The surface this binder covers is mostly a stretch of β-sheet on a thioesterase from an Alphaproteobacteria bacterium, with an exposed strand edge, a hydrophobic patch and several arginines nearby. The binder, a 71-residue miniprotein, has one strand and three helices.

Target sequence: MRLGAKALGNDVFHAHHKPMSIVKNTGDSGIASEIALDRRATYRHLHRDIIRFADLDPNHHLNNVKFFEFCQESRVAMFREIGAHDGQDGRAWMIVNLSIDFKNQVHWPAEMETGTVVLRLGNSSARLGQGLFNEGRCVATADMTMVRVDQQTNRPVPIEDALRQKLGAYAGPAGQAIQ

Starting binder: MIKMHIYNLAFLRNLMEELANEPMSKKELEEYKDLADDLKEQADDSEDGKEVKKIIKEMKKILEKLMKKKK

Co-folded model of the target and the binder:
Amino acid sequence: MRLGAKALGNDVFHAHHKPMSIVKNTGDSGIASEIALDRRATYRHLHRDIIRFADLDPNHHLNNVKFFEFCQESRVAMFREIGAHDGQDGRAWMIVNLSIDFKNQVHWPAEMETGTVVLRLGNSSARLGQGLFNEGRCVATADMTMVRVDQQTNRPVPIEDALRQKLGAYAGPAGQAIQ
Amino acid sequence: MIKMHIYNLAFLRNLMEELANEPMSKKELEEYKDLADDLKEQADDSEDGKEVKKIIKEMKKILEKLMKKKK
């Protein structure tokens, strides 16, 4: 399954051509979210990963790049559970943007829990939020916009009704309406 | 706290190029319009976010022309 790899290929490629663009100030998130991404209870889907020694940077903290990988694994797991992985019915997902707020460092040995929630569904787009937790503490949050595309042409297509219904099961806390 | 924001500029530029150069049905034009509206709301004020806004603005210009012509 290559859901996250294709969706992140251009993002990773673009980021490598930029001088490591990291928001340097601790200003406001800039995103008006009514759903608390830093709360474990927000997430009905949680994926668990083991943090490996090789995931550490030279300062013995989890490498920032690995946060993206944990996000990808969680999204891929959720999408596989609902039959939305790439190649299903000639469709795929493209990530259009991705934002990660790094909140706390993670040391080894450790485990990561990554939650995924649906924040909004457009006609062909899905906005997802993610929270990354180490021993119950939020260490990062993410949000991203994904577009349902025809796999051959990469043109946007409507999210299929059956899939839209399944994604709705992962909408915000306690059955919050999908926008 | 450190924040990173990454945009898929290649995908967005490809959408714009396809609008300008490929035949599109009325349904496809409506889909691109809805998507352009959704994506405009996601761009921040960074250099890349400003580039996204420029791409979306150009896409909307092309969409206005094509929707007036009635395929």
């Amino acid at each position: 399954m290559r859901l996250g790899a294709k969706a992140l290929g251009n993002d990773v490629f673009h980021a490598h051509h930029k001088p490591m663009s990291i928001v340097k100030n601790t200003g406001d998130s800039g995103i008006a979210s009514e759903i608390a991404l830093d709360r474990r209870a927000t997430y009905r889907h949680l994926h668990r990963d083991i943090i490996r020694f090789a995931d550490l940077d030279p300062n013995h903290h989890l490498n920032n790049v690995k946060f993206f990988e944990f996000c990808q694994e969680s999204r891929v797991a959720m999408f596989r559970e609902i039959g939305a992985h790439d190649g299903q019915d000639g469709r795929a997902w493209m990530i259009v943007n991705l934002s990660i707020d790094f909140k706390n460092q993670v040391h080894w040995p450790a485990e990561m829990e990554t939650g995924t929630v649906v924040l909004r569904l457009g006609n062909s787009s899905a906005r997802l939020g993610q929270g990354l937790f180490n021993e119950g503490r939020c260490v990062a949050t993410a949000d991203m916009t994904m577009v349902r595309v025809d796999q051959q042409t990469n043109r946007p297509v409507p999210i299929e009704d059956a899939l839209r219904q399944k994604l709705g099961a992962y909408a915000g806390p306690a059955g919050q309406a999908i926008q | 706290m450190i924040k990173m924001h990454i945009y898929n500029l290649a995908f967005l530029r490809n959408l714009m190029e396809e609008l300008a150069n490929e035949p599109m049905s009325k349904k496809e034009l409506e889909e691109y319009k809805d998507l352009a509206d959704d994506l405009k709301e996601q761009a921040d004020d960074s250099e890349d976010g400003k580039e996204v806004k420029k791409i979306i603005k150009e896409m909307k210009k092309i969409l206005e022309k094509l929707m007036k012509k009635k395929k």

All structures and outcomes here are computed, so they are plausible predictions that no measurement has checked. Each variant alters the incumbent, the best binder so far, and is compared with it.

## Variant 1

Binder Met1 grazes target Asp101, Phe102 and Lys103, while binder Lys40 has no steady contact. Does changing Met1 to Ser and Lys40 to Tyr weaken binding?

Prediction: No, binding looks unaffected. Ser1 hydrogen-bonds to target Asp101, the pose shifts, and binder Leu15 meets target Pro156. These contacts bring no clear gain, so the incumbent stays.

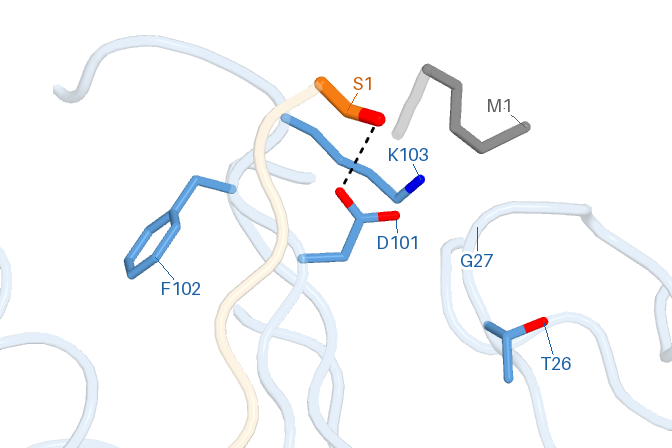
Met1 to Ser, with the old side chain gray, the new one orange, and target residues including Asp101, Phe102 and Lys103 blue. Only one of the repeated predictions is pictured each time, with dashes for its possible hydrogen bonds; the description keeps to bonds found in a majority of the models.

## Variant 2

Binder Gln42 rests against target Arg127; binder Glu51 lies off the interface. Is binding preserved, improved or reduced following Gln42 to Asp and Glu51 to Ile?

Prediction: Improved, and both substitutions are carried forward. In a shifted pose, Asp42 forms salt bridges with target Arg120 and Arg127 and a hydrogen bond with Thr145. A carboxylate between arginines is the likely explanation, though Ile51, still without a partner, may contribute.

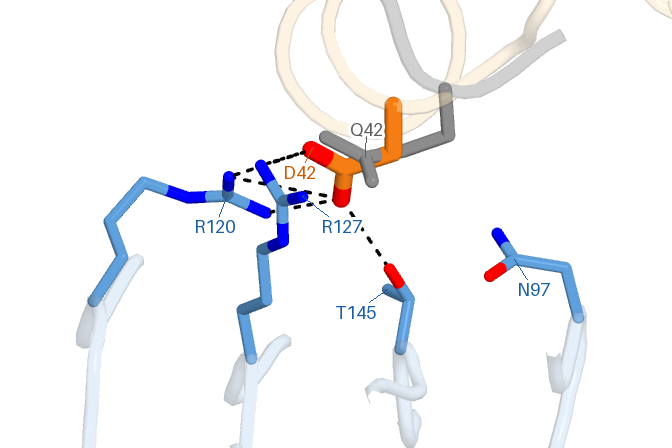
Gln42 to Asp beside target Arg120, Arg127 and Thr145.

## Variant 3

Binder Phe11 covers target Met94, Val96, Val147 and Val149, and binder Leu35 sits on target Val147 and Pro156. Does changing Phe11 to Leu and Leu35 to Lys strengthen binding?

Prediction: No, binding gets far weaker, and the pair is dropped. The binder can no longer be placed reliably. Leucine may underfill the hydrophobic patch while lysine brings a charge into it, but their effects cannot be separated here.

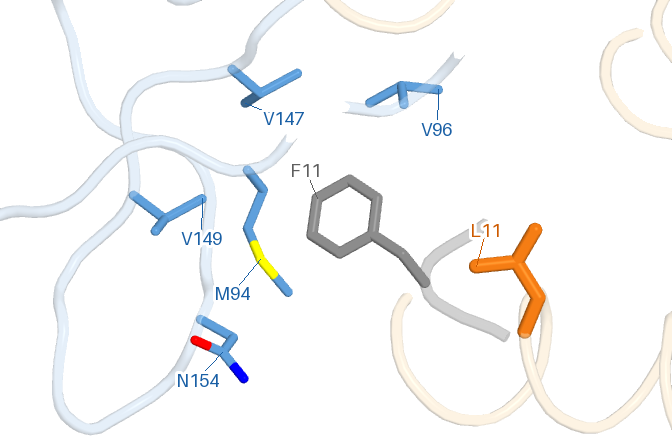
Phe11 to Leu, overlaid on the earlier pose, with target Met94, Val96, Val147 and Val149.

## Variant 4

Binder Ile2 meets target Phe102 through packing and a backbone hydrogen bond; binder Glu28 forms a salt bridge with target Arg155. May I ask whether Ile2 to Glu with Glu28 to Leu is bad news for binding?

Prediction: No, neither good nor bad, so the incumbent stands. Glu2 keeps both interactions, and Leu28 lies against the arginine, suggesting that this salt bridge is dispensable.

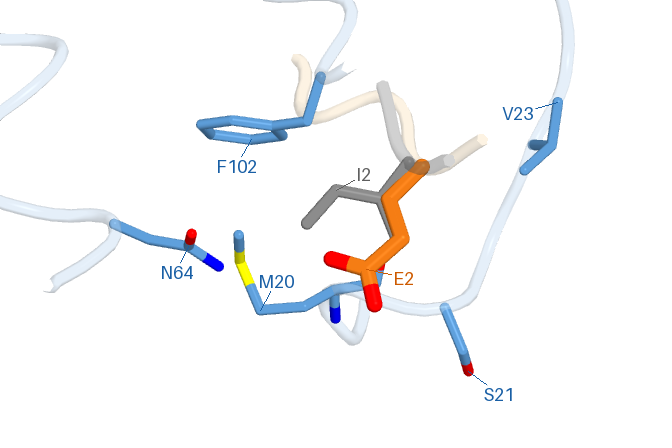
Ile2 to Glu near target Met20 and Phe102.

## Variant 5

Binder Ala43, in a loop, has no lasting contact with the target. How would you rate Ala43 to Ile: helps, hurts or neutral?

Prediction: Neutral, and it is not kept. The larger side chain only brushes target Asn97, probably burying too little surface to matter.

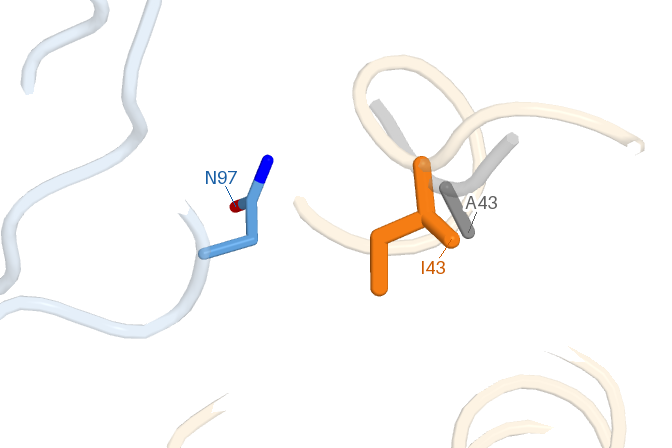
Ala43 to Ile beside target Asn97.

## Variant 6

On the binder's strand, Lys3 lies against target Asp101. Does Lys3 to Arg weaken binding?

Prediction: No, binding looks unaffected, and lysine stays. Arg3 adds a salt bridge to that aspartate, and binder His5 hydrogen-bonds to target Ser99. Competition from water may leave such polar contacts worth little.

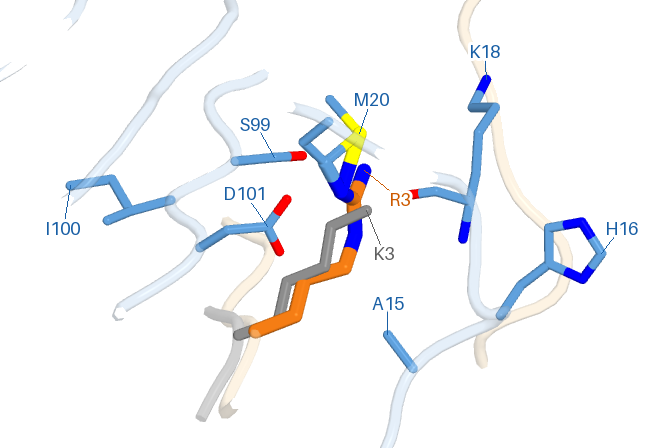
Lys3 to Arg near target His16, Ser99 and Asp101.

## Variant 7

Binder Asn8 hydrogen-bonds to the backbone of target Ile95 and Val96 and, like binder Leu39, leans on that valine. Is binding preserved, improved or reduced following Asn8 to Asp and Leu39 to Ile?

Prediction: Preserved; neither is adopted. The Val96 contacts survive, but the Ile95 bond goes. Binder Lys3 gains a backbone bond with target His16, and binder Met4 reaches target Phe13, perhaps compensating.

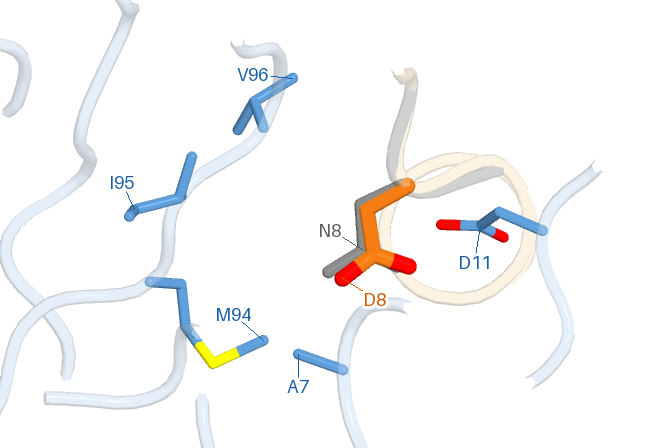
Asn8 to Asp beside target Ile95 and Val96.

## Variant 8

Lys60, in the binder's third helix, has no steady partner on the target. Does Lys60 to Gln strengthen binding?

Prediction: No, binding stays about the same, and the incumbent remains. Glutamine finds no partner either, so this charge seems unimportant to the interface.

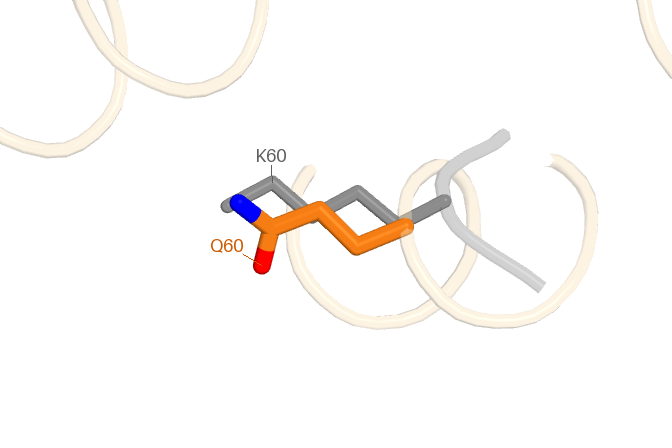
Lys60 to Gln, with no target residue close enough to draw.

## Variant 9

Binder Glu28 still pairs with target Arg155. Is Glu28 to Tyr bad news for binding?

Prediction: Yes, it's bad news, and glutamate stays. Tyr28 scarcely reaches the arginine. Since leucine is tolerated here in variant 4, lost charge alone is an unlikely cause; more plausibly, the ring gives up the salt bridge without supplying close packing.

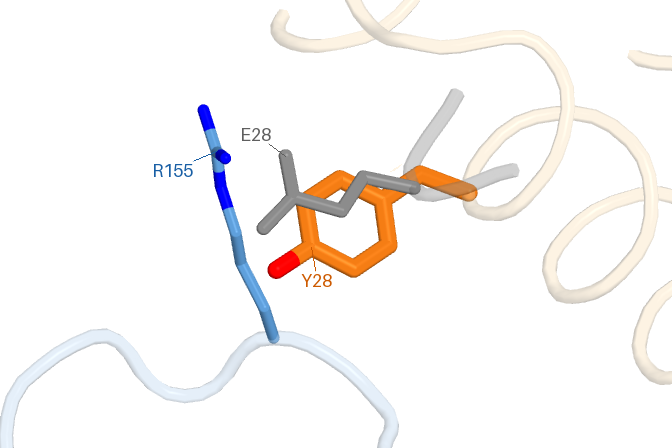
Glu28 to Tyr beside target Arg155.

## Variant 10

Binder Met4 nestles against target Phe68 and Phe102 and pairs its backbone with Ile100; binder Leu12 touches target Val96. Rate Met4 to Pro with Leu12 to Trp: helps, hurts or neutral?

Prediction: Hurts badly, and both are discarded. Pro4 keeps a backbone bond to target Ile100 and adds one to Ser99 but leaves both phenylalanines, while Trp12 only skims Val96. The pose shifts, parting binder Ile2 from target Phe102 and binder Phe11 from target Val149. Proline probably distorts the strand, and tryptophan may be too bulky.

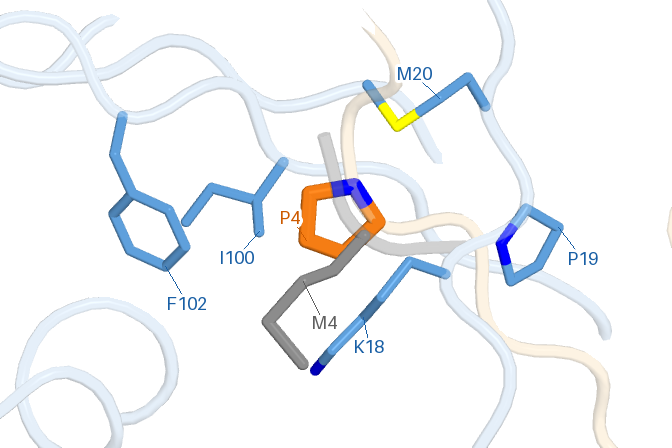
Met4 to Pro near target Ile100 and Phe102.

## Variant 11

In the incumbent, Glu31 rests on target Pro158. Does Glu31 to Tyr weaken binding?

Prediction: No, binding looks unaffected, and glutamate is retained. Tyr31 rests on the same proline, and binder Asp34 gains a hydrogen bond to target Asn123. Either side chain apparently serves here.

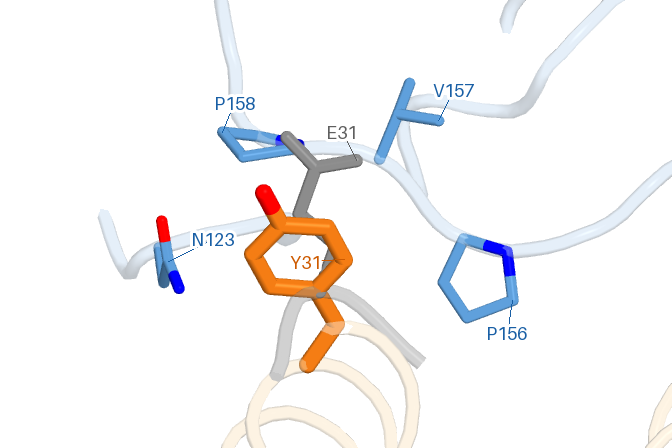
Glu31 to Tyr near target Asn123 and Pro158.

## Variant 12

Leu9, in the binder's first helix, makes no persistent target contact. Is binding preserved, improved or reduced following Leu9 to Phe?

Prediction: Improved, and this becomes the incumbent. The pose shifts, yet Phe9 has no steady contact either, so the contacts do not explain the gain.

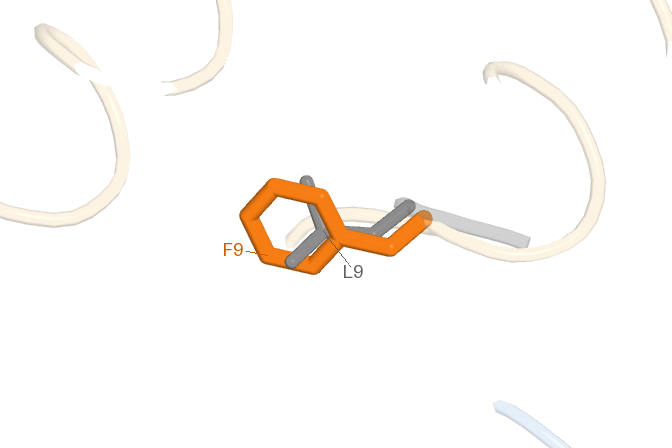
Leu9 to Phe, with no target residue near enough to show.

## Variant 13

Binder Ile6 touches target Phe68 and pairs its backbone with Leu98; binder Tyr32 lies on target Pro156. Does changing Ile6 to Leu and Tyr32 to Met strengthen binding?

Prediction: No, binding gets weaker, so neither is kept. Those contacts persist, and Leu6 adds packing against target Leu98, but the pose shifts and binder Leu12 loses target Val96. The cost may come from losing a strand-favoring β-branched residue, an aromatic ring against proline, or both.

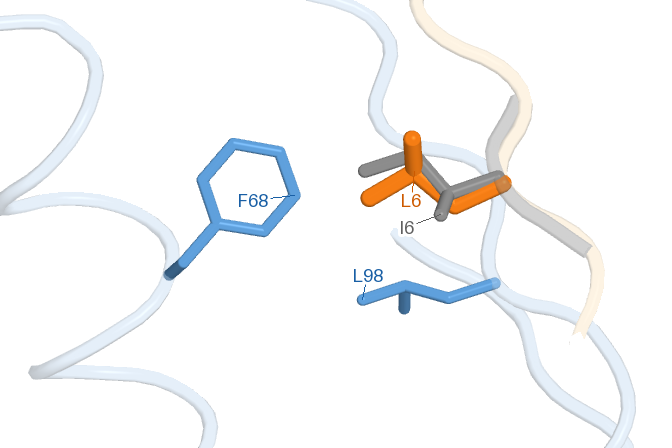
Ile6 to Leu beside target Phe68 and Leu98.

## Variant 14

Binder Leu35 sits on target Val147 and Pro156. May I ask whether Leu35 to Arg is bad news for binding?

Prediction: Yes, very bad news, and leucine stays. No dependable binding pose emerges. As with lysine in variant 3, a charge probably cannot be buried on this nonpolar surface, and here position 35 alone accounts for the loss.

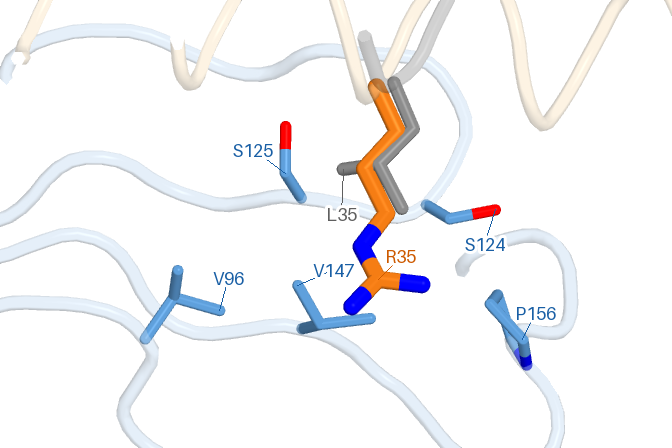
Leu35 to Arg with target Val96, Val147 and Pro156.

## Variant 15

Binder Glu18 forms a salt bridge with target Arg155, which binder Glu22 merely grazes. Rate Glu18 to Leu with Glu22 to Gln: helps, hurts or neutral?

Prediction: Neutral, leaving the incumbent in place. Leu18 lies along the arginine and Gln22 still grazes it, while binder Phe11 loses target Val149 and binder Leu12 loses target Val96. Packing again seems able to replace a salt bridge to Arg155.

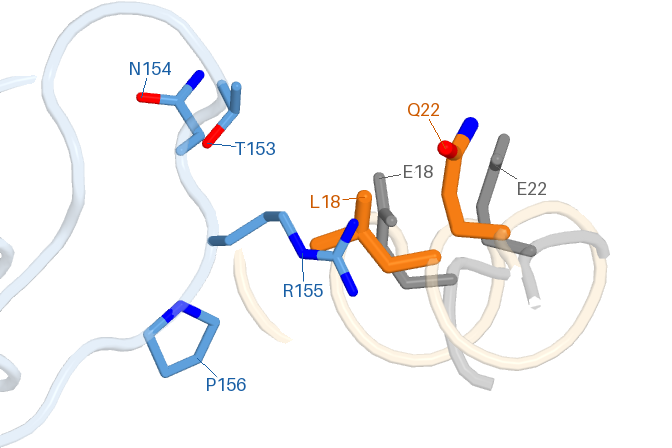
Glu18 to Leu and Glu22 to Gln near target Asn154 and Arg155.

## Variant 16

Binder Met4 contacts target Phe68, Phe102 and the Ile100 backbone; binder Val52 is off the interface. Does changing Met4 to Ile and Val52 to Ala weaken binding?

Prediction: No, it strengthens it, and both are carried forward. In a shifted pose, Ile4 keeps those contacts and adds target Ala15, while binder His5 trades packing for a hydrogen bond with target Ser99. Isoleucine plausibly suits both the strand and its nonpolar surroundings, though an indirect effect of Ala52 cannot be excluded.

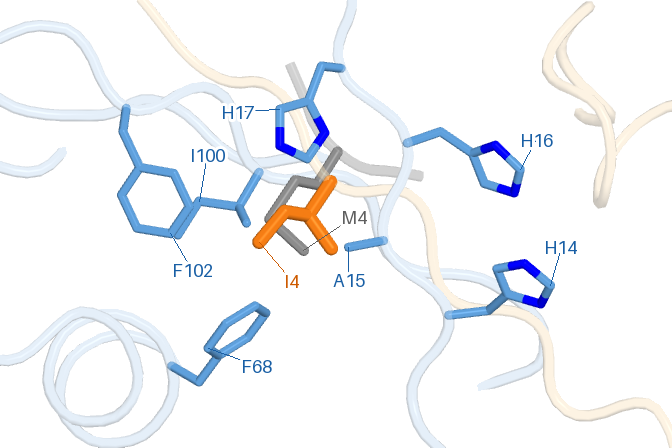
Met4 to Ile among target Ala15, Phe68, Ile100 and Phe102.

## Variant 17

Binder Lys60 remains out of contact in the new incumbent. Is binding preserved, improved or reduced following Lys60 to Gln in this setting?

Prediction: Preserved, and the substitution is not adopted. Gln60 again lacks a target partner, presumably why so little changes.

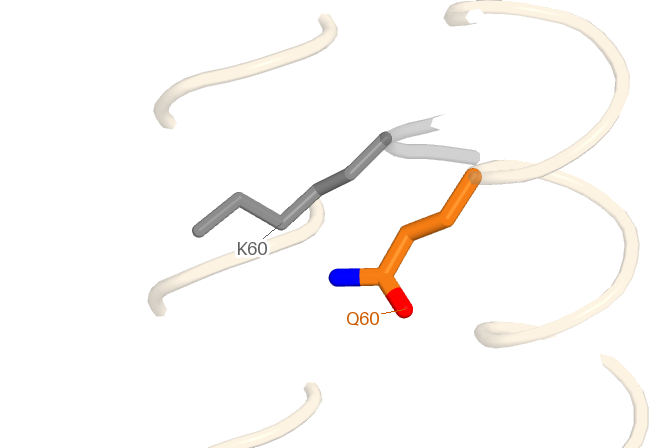
Lys60 to Gln, with no target residue within drawing range.

## The design and its target

The best design is variant 16, predicted to bind far better than the start, with a confidently modelled interface. It carries Met4 to Ile, Leu9 to Phe, Gln42 to Asp, Glu51 to Ile and Val52 to Ala.

Final binder: MIKIHIYNFAFLRNLMEELANEPMSKKELEEYKDLADDLKEDADDSEDGKIAKKIIKEMKKILEKLMKKKK

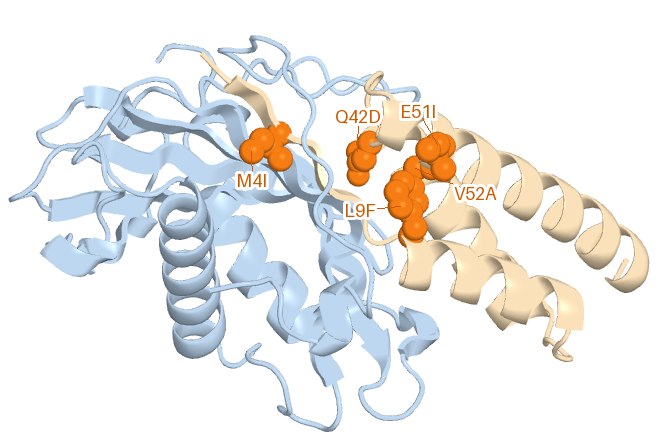
The final complex, target pale blue and binder pale orange, with side chains that differ from the start as orange spheres.

What does this target want? The predictions favor a binder strand whose positions 2, 4 and 6 pair with the backbone of target Phe102, Ile100 and Leu98, with β-branched hydrophobic residues at 4 and 6 against target Phe68. They favor nonpolar cover for target Val96, Val147 and Pro156, most clearly from binder Leu35 and probably also from Phe11, Leu12 and Tyr32. Phenylalanine is preferred at binder position 9, for unclear reasons.

Around that core, they favor aspartate at binder position 42, facing target Arg120 and Arg127, while binder positions 18 and 28 each accept glutamate or leucine against target Arg155. They argue against positive charge at 35, tyrosine at 28, and the combination of proline at 4 with tryptophan at 12.